# Changing a minibinder against a Bongovirus helix-turn-helix protein

Our target was the helix-turn-helix DNA binding domain protein from Bongovirus.

Target sequence: MERSKLVRMLGTGRLGQYQRIEEGGMPGRRITNVLVKWDDDPEGEPTWHRTVDWRTDVVLVLALDEI

Starting minibinder: MARRRLRRLIRRFRRSLRRAARRIFKGSPISRSIRRKIYSLIRKGKSVDALDIAFSEALKDPSKAPVYEELLEYYEENQLEVLEEIEEILEEQ

The two are predicted to dock like this:
């Protein structure tokens, strides 16, 4: 398992590694936020992304595809 | 070593994803060619590539987008549960 915390942004293919996952919201309106350190921005700060709308969210590429 | 346990967990999720895709696409207007490509990629362990196809097709054809969105949302919701199980397995090691 080479990168167990790998994420990929759909559409762009941007690769990164998630740093934190925070869950919030209310019952019926759960919101998951993922803090991502992007491979193509090694000098930048990690950025937060919501996972409630696939059009604007990142997709976690866990070891699910890469064992 | 946790590798064998992780492999079983990942295979179970992969199987669930393929079954969800079959359920979601049944009776839908999605072409058989696209369905077979998505199922094949999931079976080969390239689930994110299959999701890229669903993403691209949803953008190209808004009338079919809701079908593809259902699969994308299934993956997103279920991967977080699998991630939790993965972390538990790794923590025990």
């Amino acid at each position: 398992m080479e990168r167990s915390k790998l994420v990929r942004m759909l559409g762009t293919g941007r690769l990164g590694q998630y740093q934190r996952i925070e869950e919030g919201g209310m019952p019926g309106r759960r919101i998951t936020n993922v803090l991502v350190k992007w491979d193509d921005d090694p000098e930048g700060e990690p950025t937060w992304h919501r996972t409630v709308d696939w059009r604007t969210d990142v997709v976690l590429v866990l070891a699910l595809d890469e064992i | 070593m946790a590798r064998r346990r992780l492999r079983r967990l990942i295979r179970r999720f992969r199987r669930s994803l393929r079954r969800a895709a079959r359920r979601i696409f049944k009776g839908s207007p999605i072409s058989r060619s696209i369905r077979r490509k998505i199922y094949s990629l999931i079976r080969k362990g390239k689930s994110v590539d299959a999701l890229d196809i669903a993403f691209s097709e949803a953008l190209k054809d808004p009338s079919k987008a809701p079908v593809y969105e259902e699969l994308l949302e299934y993956y997103e919701e279920n991967q977080l549960e699998v991630l939790e199980e993965i972390e538990e397995i790794l923590e025990e090691q």

Every structure and every shift in binding here came from prediction, and none was measured.

## Candidate 1: R14N/E76Q

We began with R14N/E76Q. The binder's R14, in helix 1, had no lasting contact with the target. Its E76, in helix 4, packed against and hydrogen-bonded to target T51, but also lay near the negative D57.

Once R14N/E76Q was made, the predicted interaction was strengthened, and this became our reference, the design on which further changes were built. N14 made no stable contact, while Q76 only grazed the target around T51. Removing the repulsion from D57 may have helped, although neither change was tested alone.

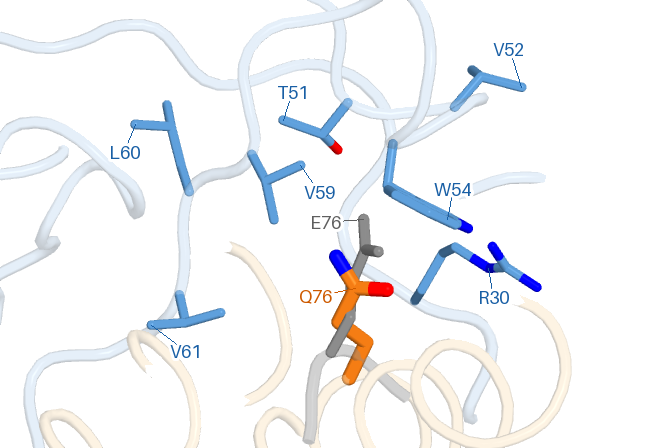
E76Q, with the old side chain gray, the new one orange, and target R30, T51, W54 and their neighbours blue. Each close-up shows one of several predicted models, with close polar atoms joined by dashes; some don't hold up in repeat predictions, and the text doesn't count them.

## Candidate 2: D52V

Next came D52V, in helix 3. The aspartate formed a salt bridge with target R8, rested against L10 and hydrogen-bonded to the backbone of G11.

Built from the reference, the D52V variant was predicted to be the weaker binder, and was dropped. The binder shifted, V52 merely brushed target R8 and L10, and binder D49 lost its own bridge to R8. Valine's side chain has neither charge nor hydrogen-bonding ability, which probably explained the loss.

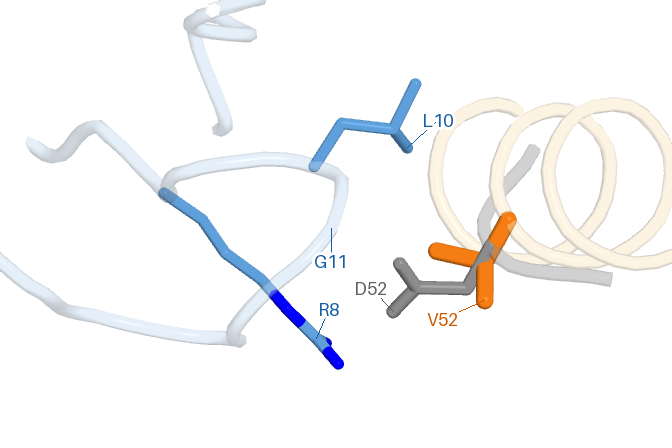
D52V beside target R8, L10 and G11.

## Candidate 3: G45N/D49L

G45N/D49L changed a loop glycine that skimmed target D65 and a helix 3 aspartate that paired with target R8 while sitting near the like charge of D65.

For this variant, the computed affinity declined sharply, and the reference stood. No reliable bound structure emerged, so there were no new contacts to inspect. Losing either glycine's backbone freedom or the salt bridge could have been responsible.

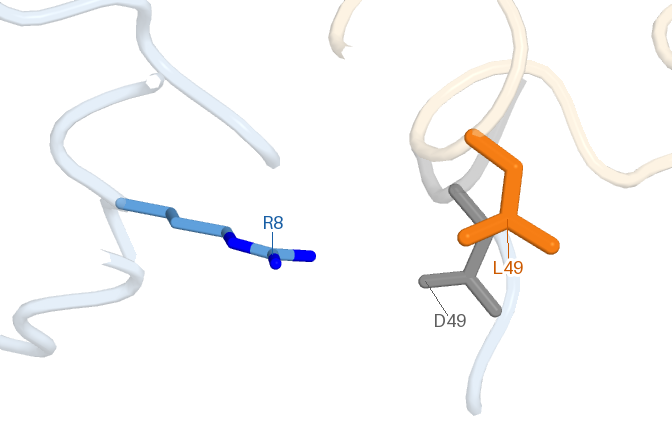
D49L beside target R8.

## Candidate 4: L80R

L80R took us back to helix 4, where the leucine lay against target I21, E23 and I31.

Here's what L80R did to this binder: it raised the predicted affinity, and it was carried forward. R80 still packed against target E23 and I31 and added a salt bridge to E23, while binder L6 picked up target I67. Arginine plausibly suited this mixed patch because its long stem can pack while its tip pairs with an acid.

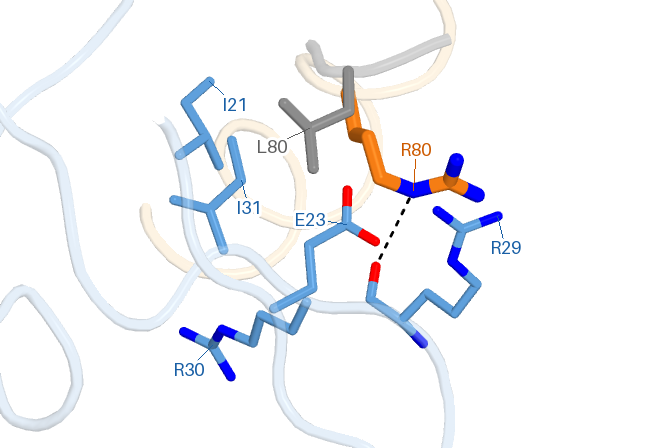
L80R among target I21, E23, R29, R30 and I31.

## Candidate 5: D49L

Now D49L appeared alone. Recall that this aspartate had both an attraction, to target R8, and a like-charged neighbour, target D65.

The D49L substitution greatly reduced the modelled affinity, and was discarded. The binder could not be placed with confidence, so D49L was damaging even without G45N. Presumably an acid near R8 was worth more than any relief from D65.

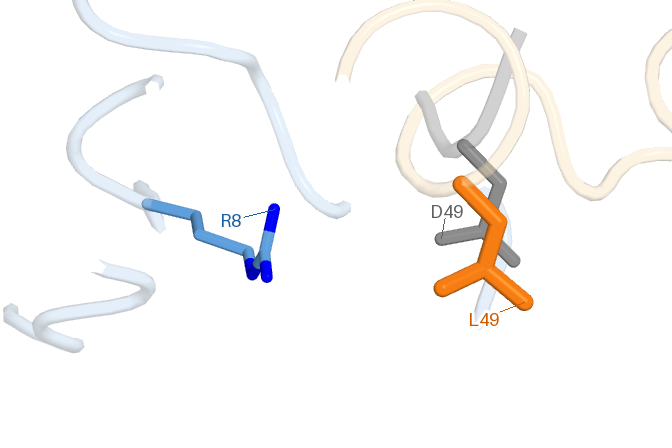
D49L and the target's R8.

## Candidate 6: G45T/S47R

G45T/S47R altered two binder residues facing target D65. G45 touched it lightly, and S47, in helix 3, held it through a backbone hydrogen bond.

Once G45T/S47R was made, the predicted interaction was badly undermined, and we kept the reference. There was no trustworthy complex to examine. A branched threonine might have strained the loop, or arginine might have crowded the close approach to D65.

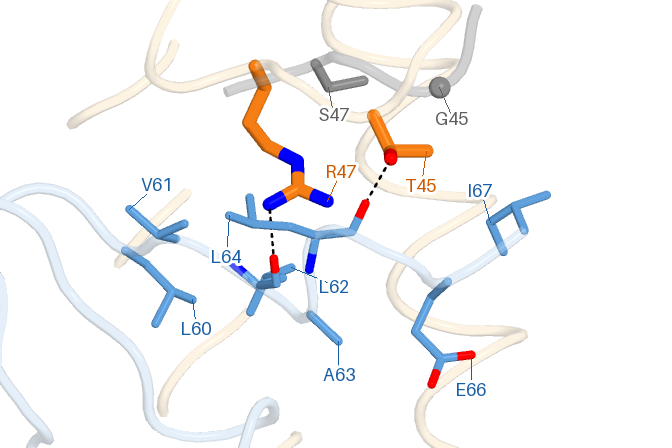
S47R and G45T near target L60 through L64, E66 and I67.

## Candidate 7: I10M/L90I

I10M/L90I exchanged one hydrophobic residue for another at two sites. Binder I10, in helix 1, leaned on target L64, and binder L90, late in helix 4, met target S4.

This variant of the reference came out as a far weaker binder in the prediction, and was set aside. It had no convincing bound arrangement. Side-chain shape may have mattered, but these few contacts did not explain so large a loss.

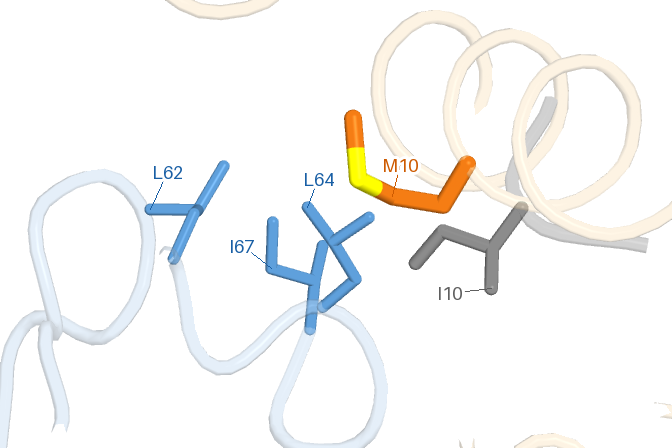
I10M beside target L62, L64 and I67.

## Candidate 8: V48N/V82D

V48N/V82D replaced two binder valines. V48 nestled among target R8, V61, A63 and D65, with a backbone hydrogen bond to D65, while V82 lay against target L64.

For the V48N/V82D variant, the expected affinity fell steeply, leaving the reference in place. The binder's position became uncertain. Both changes put polar groups against hydrophobic target side chains, where shedding water is costly, and either could have done the harm.

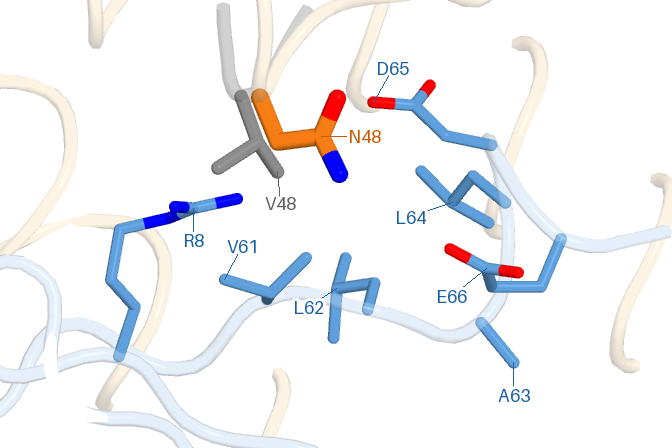
V48N with target R8 and V61 through E66.

## Candidate 9: V48W/D52L

V48W/D52L revisited two helix 3 positions. V48 occupied that same niche by target V61 and A63, and D52 engaged target R8, L10 and the G11 backbone.

Here's what the pair did: it lowered the predicted affinity drastically, and was not kept. No dependable structure resulted. Tryptophan may have been too large for the niche, and leucine, like valine earlier, could not supply the polar contacts of D52.

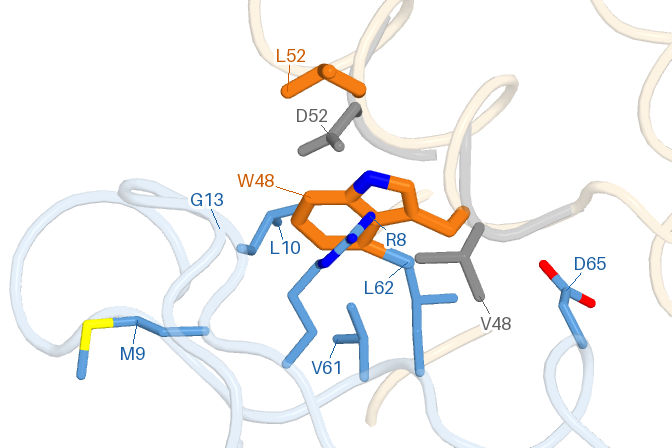
V48W and D52L with target residues including R8, L10, V61 and D65.

## Candidate 10: N14R/F55Y

N14R/F55Y restored the binder's original arginine and added a hydroxyl to a ring in helix 3. N14 had no persistent partner, whereas F55 covered target L10, G11, W54 and V59.

The double substitution enhanced the computed affinity and gave us a new reference. R14 now formed a salt bridge with target D65, and Y55 retained L10, G11 and W54. Binder Y68 gained target W54 and binder L72 took up target V59, although binder L6 and V48 lost contacts. The new bridge, the rearranged packing or both may have helped. Notice that R14 had made no such bridge in the starting design.

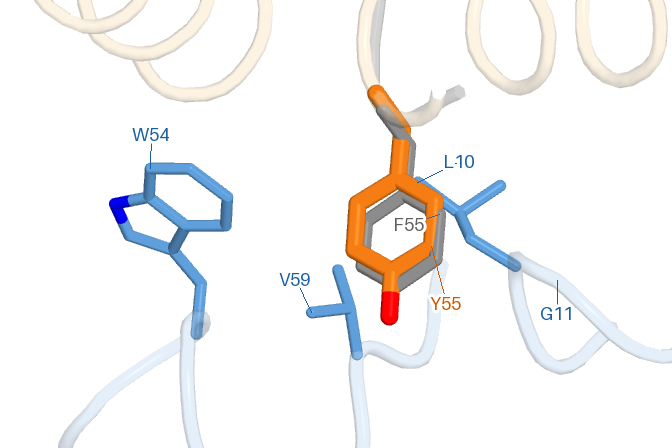
F55Y against target L10, G11, W54 and V59.

## Candidate 11: Y55I/Q79Y

Y55I/Q79Y changed that same tyrosine, which lay on target L10, G11 and W54, along with Q79 in helix 4, which packed against target L62 and hydrogen-bonded to its backbone.

Once Y55I/Q79Y was made, the modelled interaction was severely weakened, so neither change survived. With no credible complex, we could only infer a cause. Isoleucine lacks a ring's broad face, and tyrosine would struggle to reproduce glutamine's hydrogen-bond geometry.

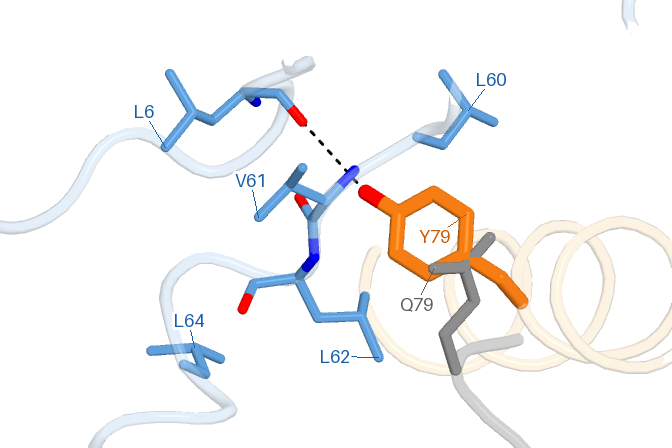
Q79Y near target L6, L60, V61, L62 and L64.

## Candidate 12: K46M/D52N

K46M/D52N neutralized two binder charges. K46, in the loop, only brushed target D65. D52 by now touched target L10 and hydrogen-bonded to the G11 backbone, without its earlier salt bridge.

Made from the reference, this variant was predicted to be much the weaker binder, and went no further. Its placement was unreliable. Asparagine can still hydrogen-bond, so perhaps the charge at position 52 mattered. That would fit the valine and leucine results, though K46M could also have contributed.

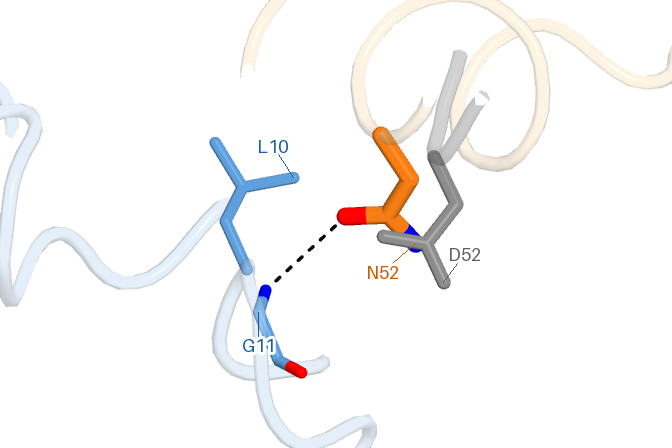
D52N beside target L10 and G11.

## Candidate 13: I10W/L83V

I10W/L83V enlarged one binder side chain and shortened another. I10 was now in only glancing contact with target L64 and D65, while L83, in helix 4, packed against target S4 and L62.

For this variant, the predicted affinity declined steeply, and the reference stayed. W10 reached target L62 and D65, but V83 scarcely met L62. Binder F13 and V82 both lost target L64, and R14 lost its bridge to target D65, although D52 regained target R8. The bulky ring may have displaced its neighbours, or the short valine may have left a gap.

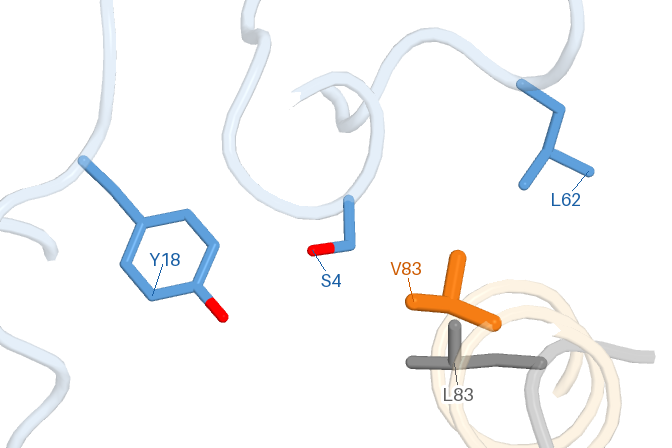
L83V with target S4, Y18 and L62.

## Candidate 14: L59M/L83F

L59M/L83F replaced two binder leucines. L59, in helix 3, rested on target W54, and L83 on target S4 and L62.

Here's what L59M/L83F did: it cut the expected affinity heavily, and was rejected. No well-defined complex was found. Both a smaller and a larger residue at position 83 had now accompanied large losses, suggesting a leucine-sized space, but each came with a second change.

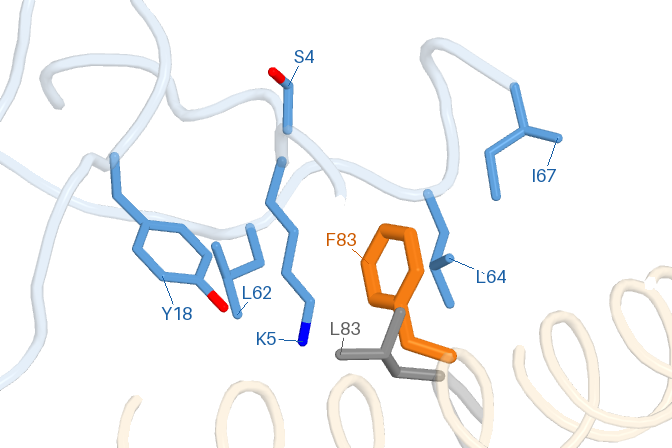
L83F among target S4, K5, Y18, L62, L64 and I67.

## Candidate 15: S56K

S56K changed a helix 3 serine that had no consistent contact with the target.

The S56K substitution enhanced the predicted affinity and joined the reference. K56 packed against target G11, so its longer reach probably added useful surface. Meanwhile, binder D52 lost its packing with target L10, and binder D49 its bridge to target R8. That bridge alone was therefore unlikely to be the whole story behind D49L.

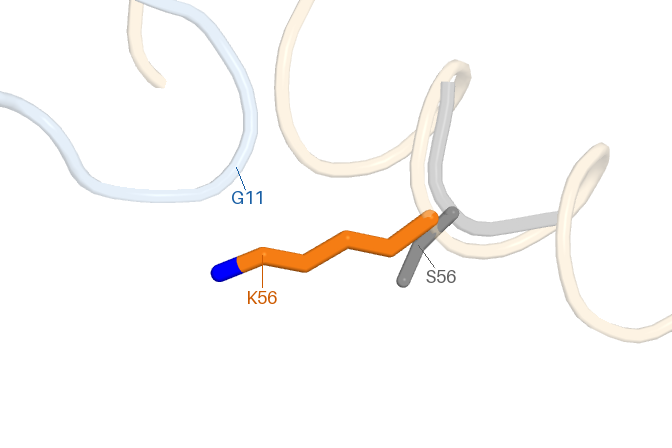
S56K beside target G11.

## Candidate 16: A58S

A58S added a hydroxyl to a helix 3 alanine that sat against target W54.

Once A58S was made, the computed interaction was greatly undermined, and the reference was retained. S58 did not hold on to W54, and the binder shifted. Its F13 moved from target L64 to L62, S47 lost its backbone hydrogen bond to target D65, and L51 lost target V61. The return of the bridge between binder D49 and target R8 did not compensate. A polar group was probably unwelcome in this close, nonpolar contact.

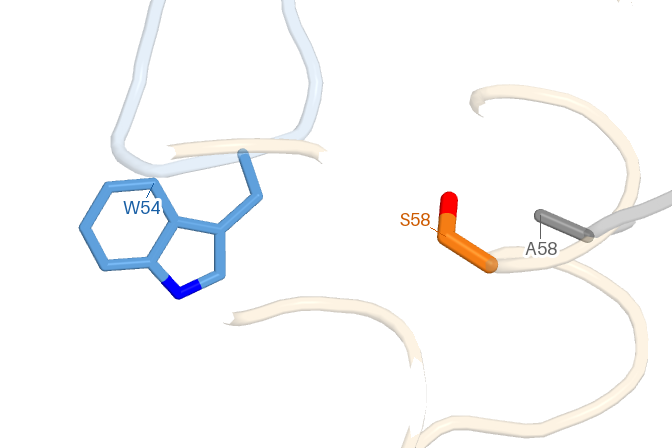
A58S beside target W54.

## The design with F55Y/S56K/E76Q/L80R

The best design overall was candidate 15, predicted to bind far better than the start. It carried F55Y/S56K/E76Q/L80R, with position 14 back at arginine, and its interface was modelled with confidence.

Final sequence: MARRRLRRLIRRFRRSLRRAARRIFKGSPISRSIRRKIYSLIRKGKSVDALDIAYKEALKDPSKAPVYEELLEYYQENQREVLEEIEEILEEQ

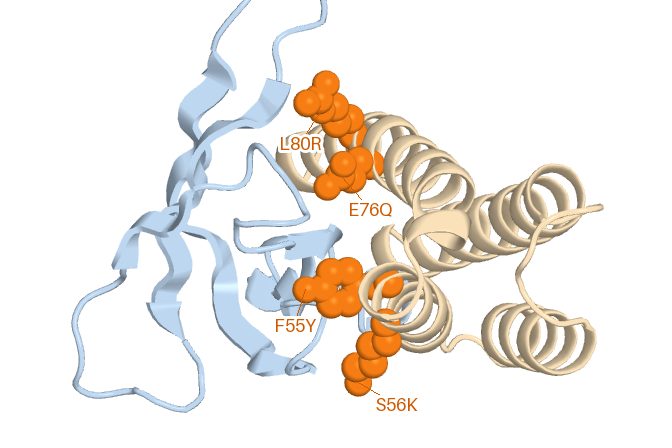
The final complex, with the target pale blue, the binder pale orange and the side chains that differ from the start as orange spheres.

So what did this target want? The predictions favored close packing over two regions. Around target L10, G11 and W54, the binder used an aromatic ring at 55, a long lysine at 56 and a small, nonpolar alanine at 58, supported by L51, L59, A65 and Y68. Along target V59 to I67, it used the hydrophobic I10, F13, V48, L72, V82, L83 and I86.

The favored design also supplied well-placed polar partners. Binder Y75 and Q79 hydrogen-bonded to the backbone of target L62, and binder D52 to that of target G11. Binder R14 and S47 engaged target D65, and binder E69 paired with target R55. Arginine was preferred to leucine at 80, and possibly glutamine to glutamate at 76, although neither kept a firm contact in the final model.

The clearest things to avoid, by these predictions, were hydrophobic replacements for the aspartates at 49 and 52, and a polar side chain at 58. With less certainty, because the changes came in pairs, the predictions also favored leaving binder residues 45 to 47 alone and preserving the size and hydrophobic character of I10, V48, V82 and L83.